# How do you hold a greasy groove ringed with positive charge?

Suppose a protein offers you a surface with two characters at once. Part of it is oily, a patch of leucine, valine, isoleucine and phenylalanine side chains that would rather not face water. Around that patch sit lysines and arginines, each carrying a positive charge. Beside it runs a strand whose backbone can pair with a strand from a partner. What should a binder put against each part?

The target is a PqqD family protein, and the binder is a minibinder of 80 residues. Everything here, shapes and binding effects alike, comes from calculation; nothing was measured at the bench.

Target sequence: MLATRKKPRLTREAMMNSRPARNDLLKWEKTETGEAQIKVVRQETWKTRLLSKVFYIPETRTITLDEVGTEVWQMCDGHTSVEKMIDRLRQRYKLDRKEAEVSLLSYLKTLGQKRFVGFLVDGEKPKRRKK

Starting binder sequence: QEAFIFLLLLILYFGLDEDDDEDDWPFAGDESDRKVIKKIFRALLKFLKAKSEEQREEALKAIYRYGKDLFSDEETIRFQ

Structure prediction before any mutation:
């Protein structure tokens, strides 16, 4: 899992073939209304220490994904390519290809920036918690 | 007061640096926190440029109001 470092830029083709994978270190649950809630723990860094002298910083933040975002999150299993995810969104929500692609890539970028997902490229295997 | 302003300027300067590695922020990669930091920075500039006590007080209120939003314990990410 690549949650702690910036991902290098990929070509469009490499991005489409990449397989988003959830950061398995994050605790999350699906609510009764079907929305995923991800619990993020405050990092204890020098920036956090400085900011805490001026602002209150909660120990945790709960990130709620909406219904469609929850589907995207669940598809981030390390085995489903971005291209296939686009196809599934098109079928389920009757989006044209460009709409599905733009919306999905924007959402995945947000999840990647927050270190919620990593992007596995050809030859990489997803890491999983032992069951 | 001067140490407080310097500390706040330092924090906000690092928050606005696009080359900054988001790994060392309280909640990594949170773009909404960056947007709020920009609002706080603008309010701080208004505080420094204020010509009346009323203007200073309004700027300080804005700094604290945005500061409460900066580190909310909840966030929703909507698919658009």
């Amino acid at each position: 899992m690549l949650a702690t470092r910036k991902k290098p830029r990929l070509t469009r083709e490499a991005m489409m073939n990449s397989r988003p994978a959830r950061n398995d270190l994050l605790k999350w649950e699906k609510t009764e209304t079907g929305e995923a809630q991800i619990k993020v723990v405050r990092q204890e860094t020098w920036k956090t220490r400085l900011l805490s002298k001026v602002f209150y910083i909660p120990e945790t933040r709960t990130i709620t994904l909406d219904e469609v975002g929850t589907e995207v999150w669940q598809m981030c299993d390390g085995h489903t390519s971005v291209e296939k995810m686009i196809d599934r969104l098109r079928q389920r929500y009757k989006l044209d290809r460009k709409e599905a692609e733009v919306s999905l890539l924007s959402y995945l970028k947000t999840l990647g920036q927050k270190r919620f997902v990593g992007f596995l490229v050809d030859g990489e295997k997803p890491k999983r918690r032992k069951k | 007061q001067e140490a407080f302003i310097f500390l706040l300027l330092l924090i906000l300067y690092f928050g606005l640096d696009e080359d900054d590695d988001e790994d060392d922020w309280p909640f990594a990669g949170d773009e909404s926190d960056r947007k709020v930091i920009k609002k706080i920075f603008r309010a701080l500039l208004k505080f420094l440029k204020a010509k009346s006590e009323e203007q200073r007080e309004e700027a300080l209120k804005a700094i604290y109001r945005y500061g409460k939003d900066l580190f909310s314990d909840e966030e929703t990410i909507r698919f658009q």

How does the starting design meet this surface? In the model, helix 1 of the binder lays F4, L7, L8 and I11 against the target's L50, L51, V54 and F55. A loop follows, where the binder's D20 and D24 face the target's K47, and F27 sits among V40, V41, I57 and P58. At the far end, the binder's E75 and I77 form a strand that pairs with the target's T62, T64 and D66, and F79 reaches a pocket lined by V68, V72, L89 and Y107.

Each candidate below changes the best design so far. A change is carried forward only if the predicted binding improves.

## D20E

Is binding lost with D20E, a change in the loop after helix 1? No, predicted binding is preserved, at about the same level, and the best design so far stays as it is.

D20 forms a salt bridge with the target's K47. The glutamate keeps the negative charge on a longer side chain, yet in the model it leaves K47 and only grazes R5. The binder's W25 also loses its contact with K47. Why so little effect? Perhaps because the binder's D24 also pairs with K47 in the starting design, so one acid can be spared.

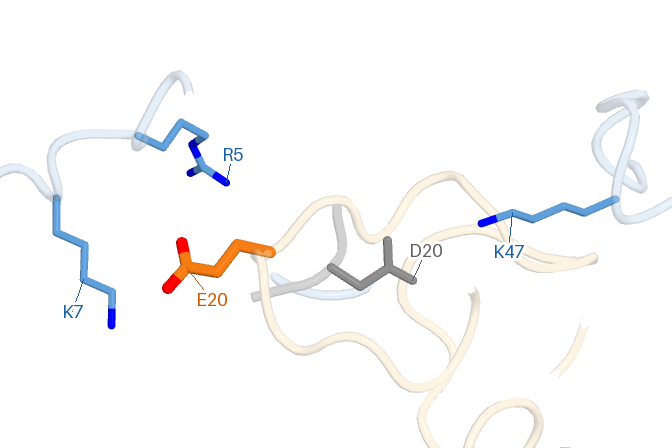
Close-up of D20E, with the old side chain in gray, the new one in orange and the target's R5, K7 and K47 in blue. Here and below, any dashes link polar atoms that lie close in one sampled model; the discussion ignores those that don't recur across predictions.

## F4L

In which direction does F4L, near the start of helix 1, push binding? Nowhere, by prediction; it stays about where it was, and the change is not carried forward.

F4 rests against the target's V54. Leucine is also oily but smaller and not aromatic, and it makes no lasting contact with the target. W25 loses its contacts with K47 and L51 as well. The level result suggests that F4's contact at the edge of the patch contributes little by itself.

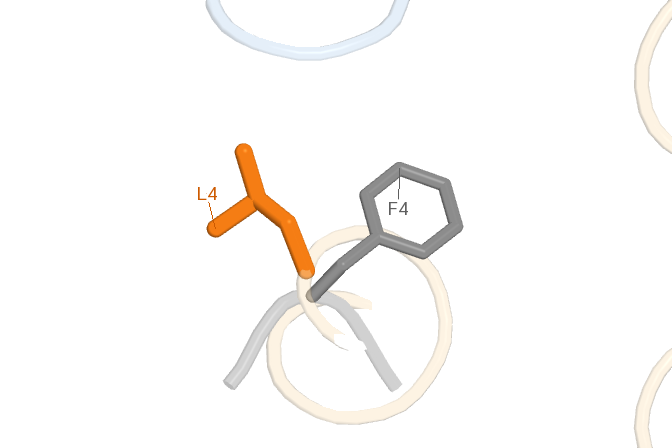
Close-up of F4L, with the old binder laid onto the new pose and no target residue close enough to be drawn.

## D73P

Sort D73P, in the loop just before the binder's strand, into one of three bins: stronger binder, weaker binder, or no change. Stronger binder, the model predicts, and P73 becomes part of the best design so far.

D73 touches the target's P58, and its backbone hydrogen-bonds with the backbone of T62. P73 keeps both contacts, while W25 loses its touch on K47. The contact list therefore shows no new grip. One possible reason is proline's stiffness, which may help hold the loop in a shape that already suits the target.

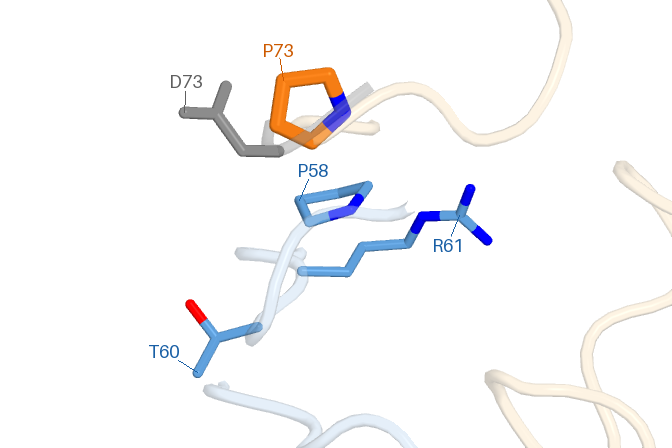
Close-up of D73P beside the target's P58, T60 and R61.

## I11V + A28V

Gain, loss or no change from I11V on helix 1 together with A28V in the loop after it? Loss, and a large one by prediction, so I11 and A28 remain.

I11 packs against the target's L51 and V54; V11, one carbon shorter, meets W46 instead. A28 sits lightly near Q43 and K114, whereas V28 lands on L25 and L26. The whole binder shifts. F4, L8 and I37 pick up oily contacts, but D23 and D24 lose their backbone hydrogen bonds to Q43 and T45. The lost loop contacts may outweigh the new oily ones, though the pair of changes can't be untangled.

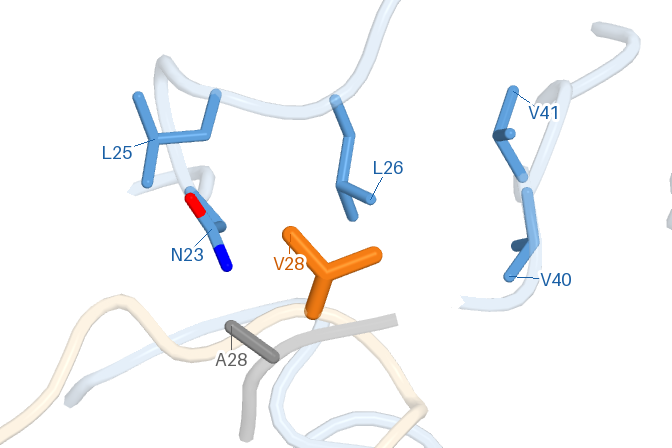
Close-up of A28V, with the old binder laid onto the new pose and the target's N23, L25, L26, V40 and V41 drawn.

## P26A + I77N

Is the P26A + I77N variant, changed in the loop and in the strand, predicted to strengthen or weaken binding to the target? Predicted to weaken it, severely; P26 and I77 stay.

P26 packs on the target's T48, L51 and I57 and pairs backbone to backbone with Q43. I77 nestles among I63, L65, Y107, T110 and the length of K114, while its backbone bonds with T64 and D66. With both changed, the model finds no placement it can trust, so there are no new contacts to read. Asparagine is polar, a likely poor match for I77's oily surroundings, but P26A may share the blame.

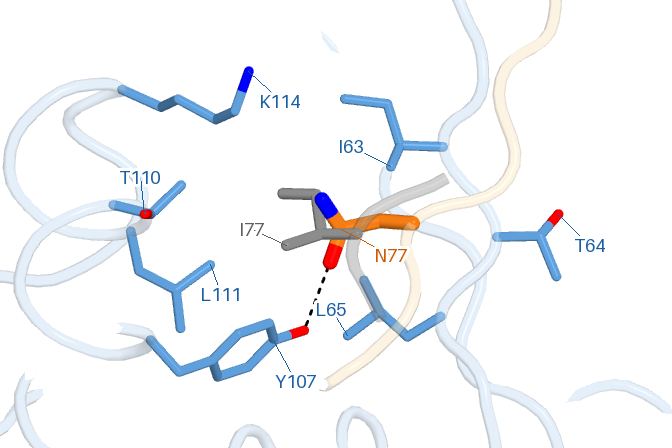
Close-up of I77N among the target's I63, T64, L65, Y107, T110, L111 and K114.

## P73I + F79L

Is P73I + F79L, which alters both ends of the strand region, tolerated without loss of affinity? No, predicted affinity falls far, and the best design so far keeps P73 and F79.

P73 touches P58 and pairs with the backbone of T62. F79 fills the pocket formed by the target's V68, V72, L89, S103, L104 and Y107. The variant yields no reliable pose. Leucine is oily but lacks phenylalanine's broad ring, so it may fill that pocket less well; the cost of P73I can't be separated from it.

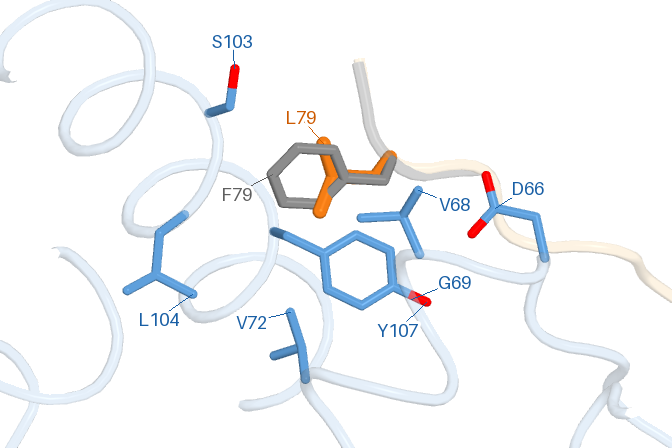
Close-up of F79L near the target's D66, V68, G69, V72, S103, L104 and Y107.

## E74L + I77Y

Is binding lost with E74L + I77Y, two changes in the binder's strand? Yes, predicted binding declines steeply, and neither change is kept.

E74 only brushes the target's T62, so it has little contact to lose. I77 is the busier residue, set between I63, L65, Y107, T110 and K114. The model no longer settles on a dependable arrangement. Tyrosine is much bulkier than isoleucine and carries a hydroxyl, so it may not fit the same space, though E74L was changed too.

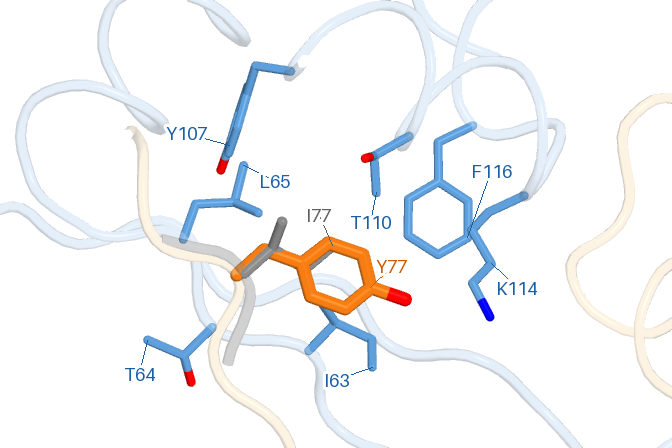
Close-up of I77Y near the target's I63, T64, L65, Y107, T110, K114 and F116.

## D33L

In which direction does D33L, on helix 2, push binding? Downward, and far, according to the prediction. D33 stays.

D33 forms a salt bridge with the target's R61. Leucine has no charge to offer, and it finds no stable partner on the target. The binder's E75 picks up a salt bridge with R61, and L8 gains contact with V54, yet neither rescues the design. The likely lesson is that this basic neighborhood rewards having more than one acid nearby.

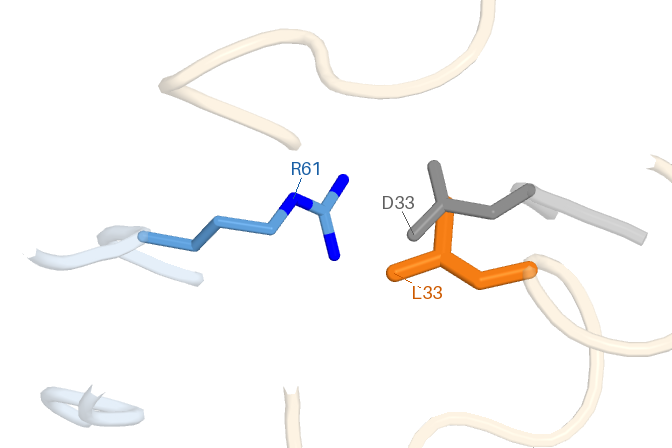
Close-up of D33L beside the target's R61.

## L8D

Sort L8D, on helix 1, into one of three bins: stronger binder, weaker binder, or no change. Weaker binder, by a wide predicted margin, and L8 is retained.

L8 lies against the target's F55. Aspartate puts a negative charge where an oily side chain met an aromatic ring, and the calculation gives no convincing pose in return. Burying a charge beside an oily surface is costly, which probably accounts for much of the drop.

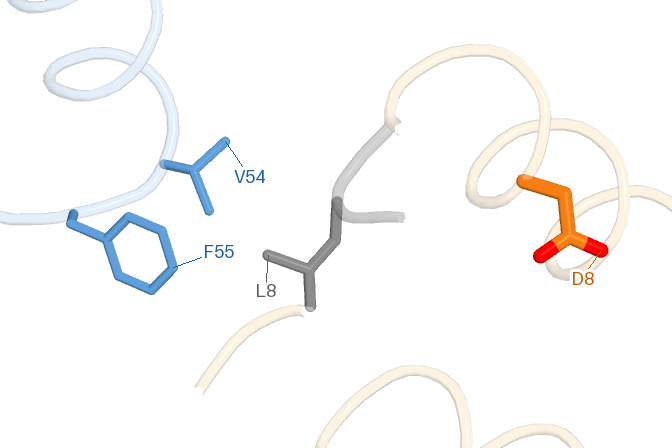
Close-up of L8D, with the variant laid onto the earlier design's pose near the target's V54 and F55.

## L70A + R78Y

Gain, loss or no change from L70A on helix 3 with R78Y near the end of the chain? Loss, again large in the prediction; L70 and R78 are kept.

L70 packs on the target's F55. Alanine is too short to do the same and only skims R61. R78 hardly meets D66 and Y107, while Y78 settles onto D66, and T76 gains contact with T64. These additions don't make up the deficit. Losing oily contact with F55 is a plausible cause, but the changes came together.

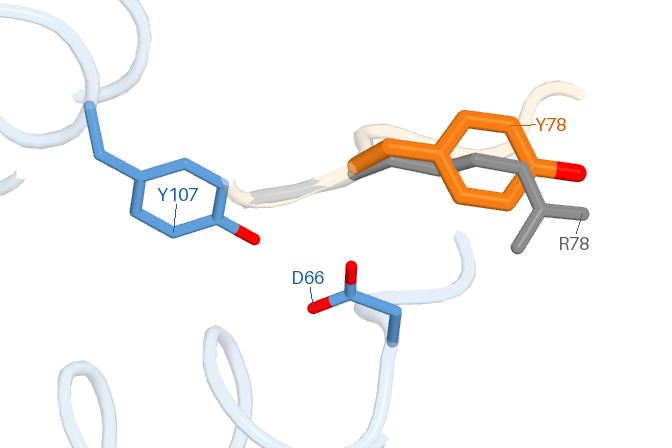
Close-up of R78Y near the target's D66 and Y107.

## D30Q

Is the D30Q variant, changed just before helix 2, predicted to strengthen or weaken binding to the target? Predicted to weaken it, and strongly, so D30 remains.

D30 makes salt bridges with the target's R61 and K114. Glutamine is polar but neutral, and it keeps only a faint touch on K114. L70 also loses its contact with F55. The missing negative charge is the simplest explanation.

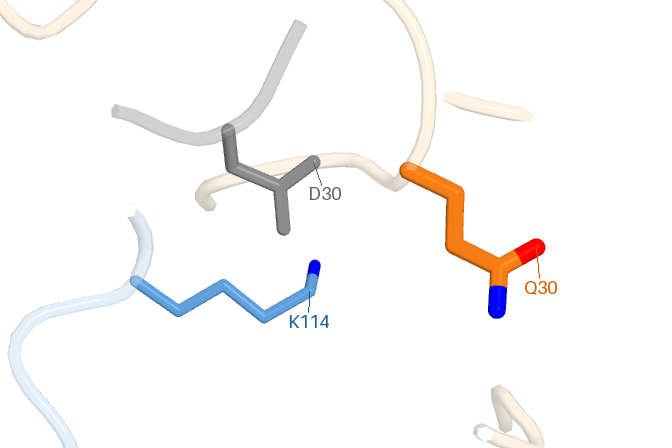
Close-up of D30Q, with the old binder laid onto the new pose and the target's K114 drawn.

## F14D + S72A

Is F14D + S72A, at the end of helix 1 and in the loop before the strand, tolerated without loss of affinity? Yes, and predicted affinity even improves. Both changes are carried forward.

F14 scarcely meets the target's K47; D14 forms a salt bridge with it. At position 72 the backbone hydrogen bond to R61 survives, as it can when only the side chain changes. I11 also gains contact with W46, and D23 with R115. The new pairing of opposite charges probably helps, though S72A may contribute.

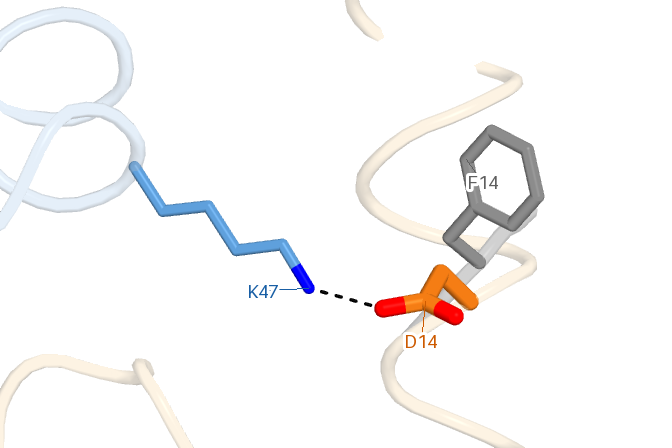
Close-up of F14D, with the old binder laid onto the new pose and the target's K47 drawn.

## D30L

Is binding lost with D30L? Yes, predicted binding declines sharply, and D30 is kept.

D30 still bridges to the target's R61 and K114. Leucine replaces that charge with an oily side chain, and no trustworthy pose emerges. Set this beside D30Q: one replacement is polar, the other oily, and both lack the negative charge. That shared loss fits both results.

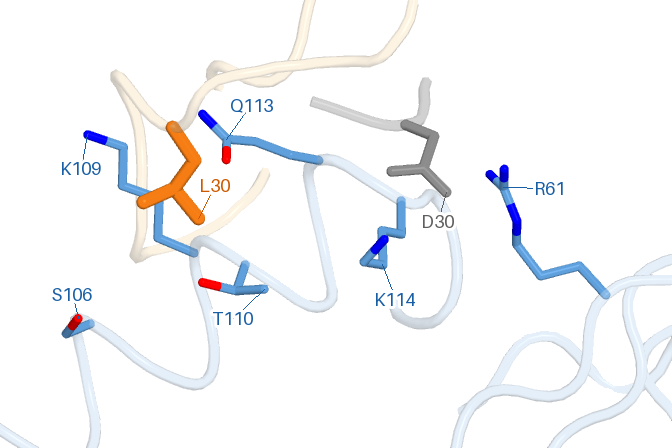
Close-up of D30L, with the variant laid onto the earlier design's pose near the target's R61, S106, K109, T110, Q113 and K114.

## F27Y + Q80N

In which direction does F27Y + Q80N, one change in the loop and one at the chain's final residue, push binding? Downward, and by a lot, in the prediction. Neither is adopted.

F27 packs on the target's V40, V41, R42, I57, P58, T60 and R61. Y27 holds none of these contacts steadily. N80 does gain a backbone hydrogen bond to S103, but the binder shifts, and D23 and D24 lose their backbone bonds to Q43 and T45. The added hydroxyl may sit badly in an oily pocket, though Q80N clouds the verdict.

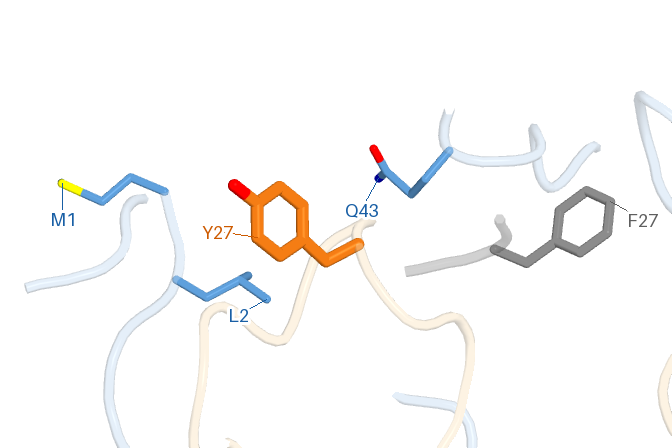
Close-up of F27Y, with the old binder laid onto the new pose and the target's M1, L2 and Q43 drawn.

## E75P

Sort E75P, in the binder's strand, into one of three bins: stronger binder, weaker binder, or no change. Weaker binder, with a large predicted drop, and E75 stays.

E75 pairs backbone to backbone with the target's T62 and T64, rests on I63 and bridges to K114. With proline, the modelled complex loses any clear arrangement. Proline lacks the backbone N–H that strand pairing commonly uses, and it has no charge for K114. Either loss could hurt here.

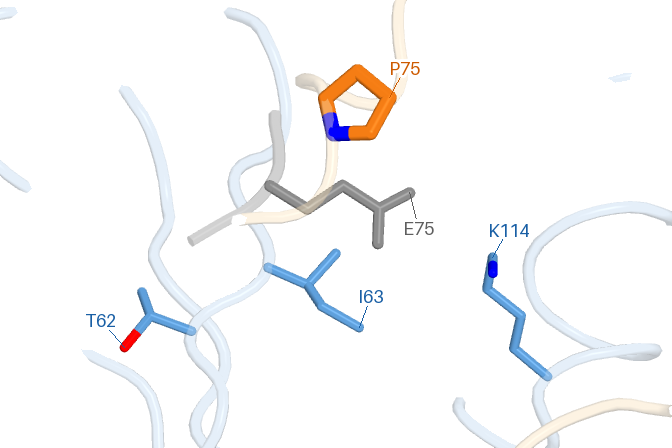
Close-up of E75P near the target's T62, I63 and K114.

## F27R

Gain, loss or no change from F27R? Loss, large by prediction, so F27 remains.

The same broad set of contacts, from V40 to R61, is at stake. R27 gives it up and merely grazes the target's L25 and L26. The binder moves: W25 and E31 reach R115 and I37 reaches L51, but F4, L7 and I11 let go of V54, L50 and W46. Arginine brings a positive charge to a pocket that is largely oily and has R42 and R61 at its edge, a probable mismatch.

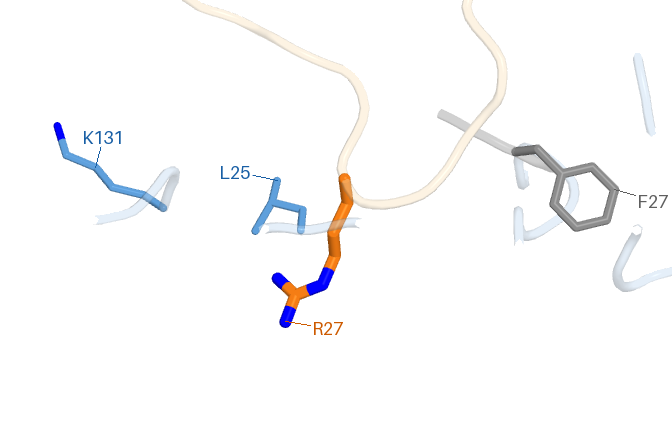
Close-up of F27R, with the old binder laid onto the new pose and the target's L25 and K131 drawn.

## Y13R

Is the Y13R variant, on helix 1, predicted to strengthen or weaken binding to the target? Predicted to strengthen it, and R13 joins the best design so far.

What does it touch? Nothing steady on the target, before or after. The contacts don't explain this gain, so it is better left unexplained than credited to an imagined bond.

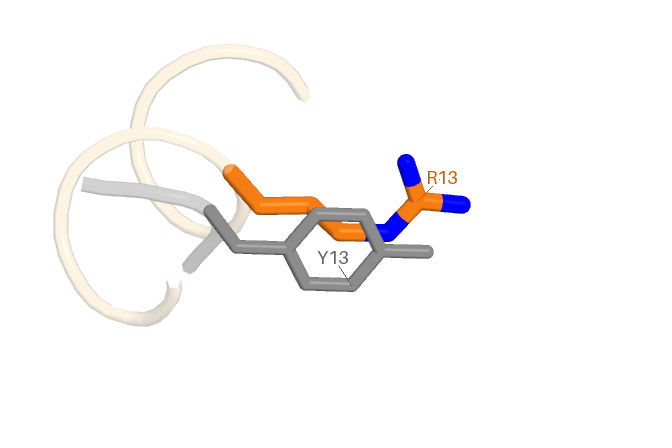
Close-up of Y13R, with no target residue close enough to be drawn.

## E22P + W25A

Is E22P + W25A, a pair in the loop after helix 1, tolerated without loss of affinity? No, predicted affinity drops heavily, and E22 and W25 stay.

E22 barely meets the target's R115, and P22 is equally slight against Q43. W25 packs on L51 and has a backbone hydrogen bond to Q43; A25 keeps the bond but loses the packing. The pose shifts, and although D23 and A28 gain contacts, F4, L7 and I11 lose theirs on V54, L50 and K47. Losing the large aromatic side chain may loosen the loop, but E22P could matter too.

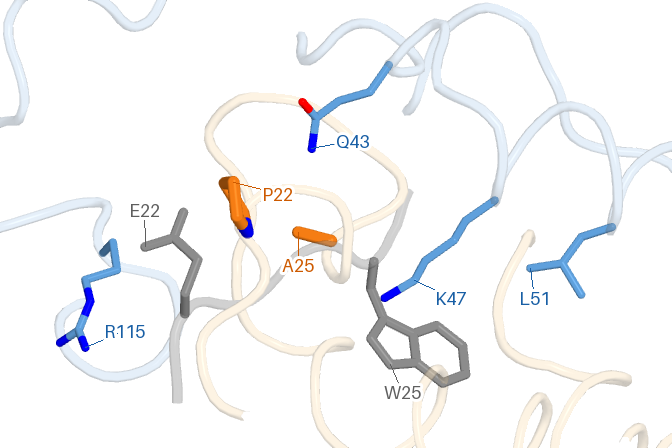
Close-up of W25A and E22P near the target's Q43, K47, L51 and R115.

## The design that remains

The overall best carries D73P, F14D, S72A and Y13R, and is predicted to bind far better than the starting design.

Final binder sequence: QEAFIFLLLLILRDGLDEDDDEDDWPFAGDESDRKVIKKIFRALLKFLKAKSEEQREEALKAIYRYGKDLFAPEETIRFQ

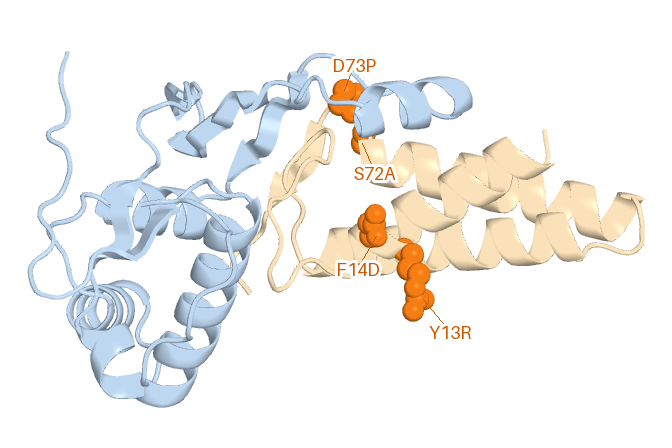
The whole final complex, with the target in pale blue, the binder in pale orange and the side chains that differ from the start as orange spheres.

## What this target wants from a binder

So what do the predictions favor? First, oily side chains against the oily patch. L8 should stay free of charge, and F27 should stay phenylalanine: arginine fails there alone, and tyrosine fails alongside Q80N. I11, L70, I77 and F79 look important too, but each was changed only with a partner, so their individual worth is less certain. F4 is more forgiving, since leucine does about as well.

Second, acids facing the basic residues. D30 and D33 sit near the target's R61 and K114, and neutral replacements at either are predicted to cost a great deal. D14 adds a likely useful partner for K47, while D20 can become glutamate without harm.

Third, an intact strand. E75 joins backbone pairing to negative charge, and proline there is a poor choice. Two positions along, at 73, proline is favored over aspartate. Avoid, then, charge in the oily patch, neutral side chains where acids face lysine and arginine, and proline within the pairing strand. And keep R13 as a reminder that a predicted gain can come without a visible contact to explain it.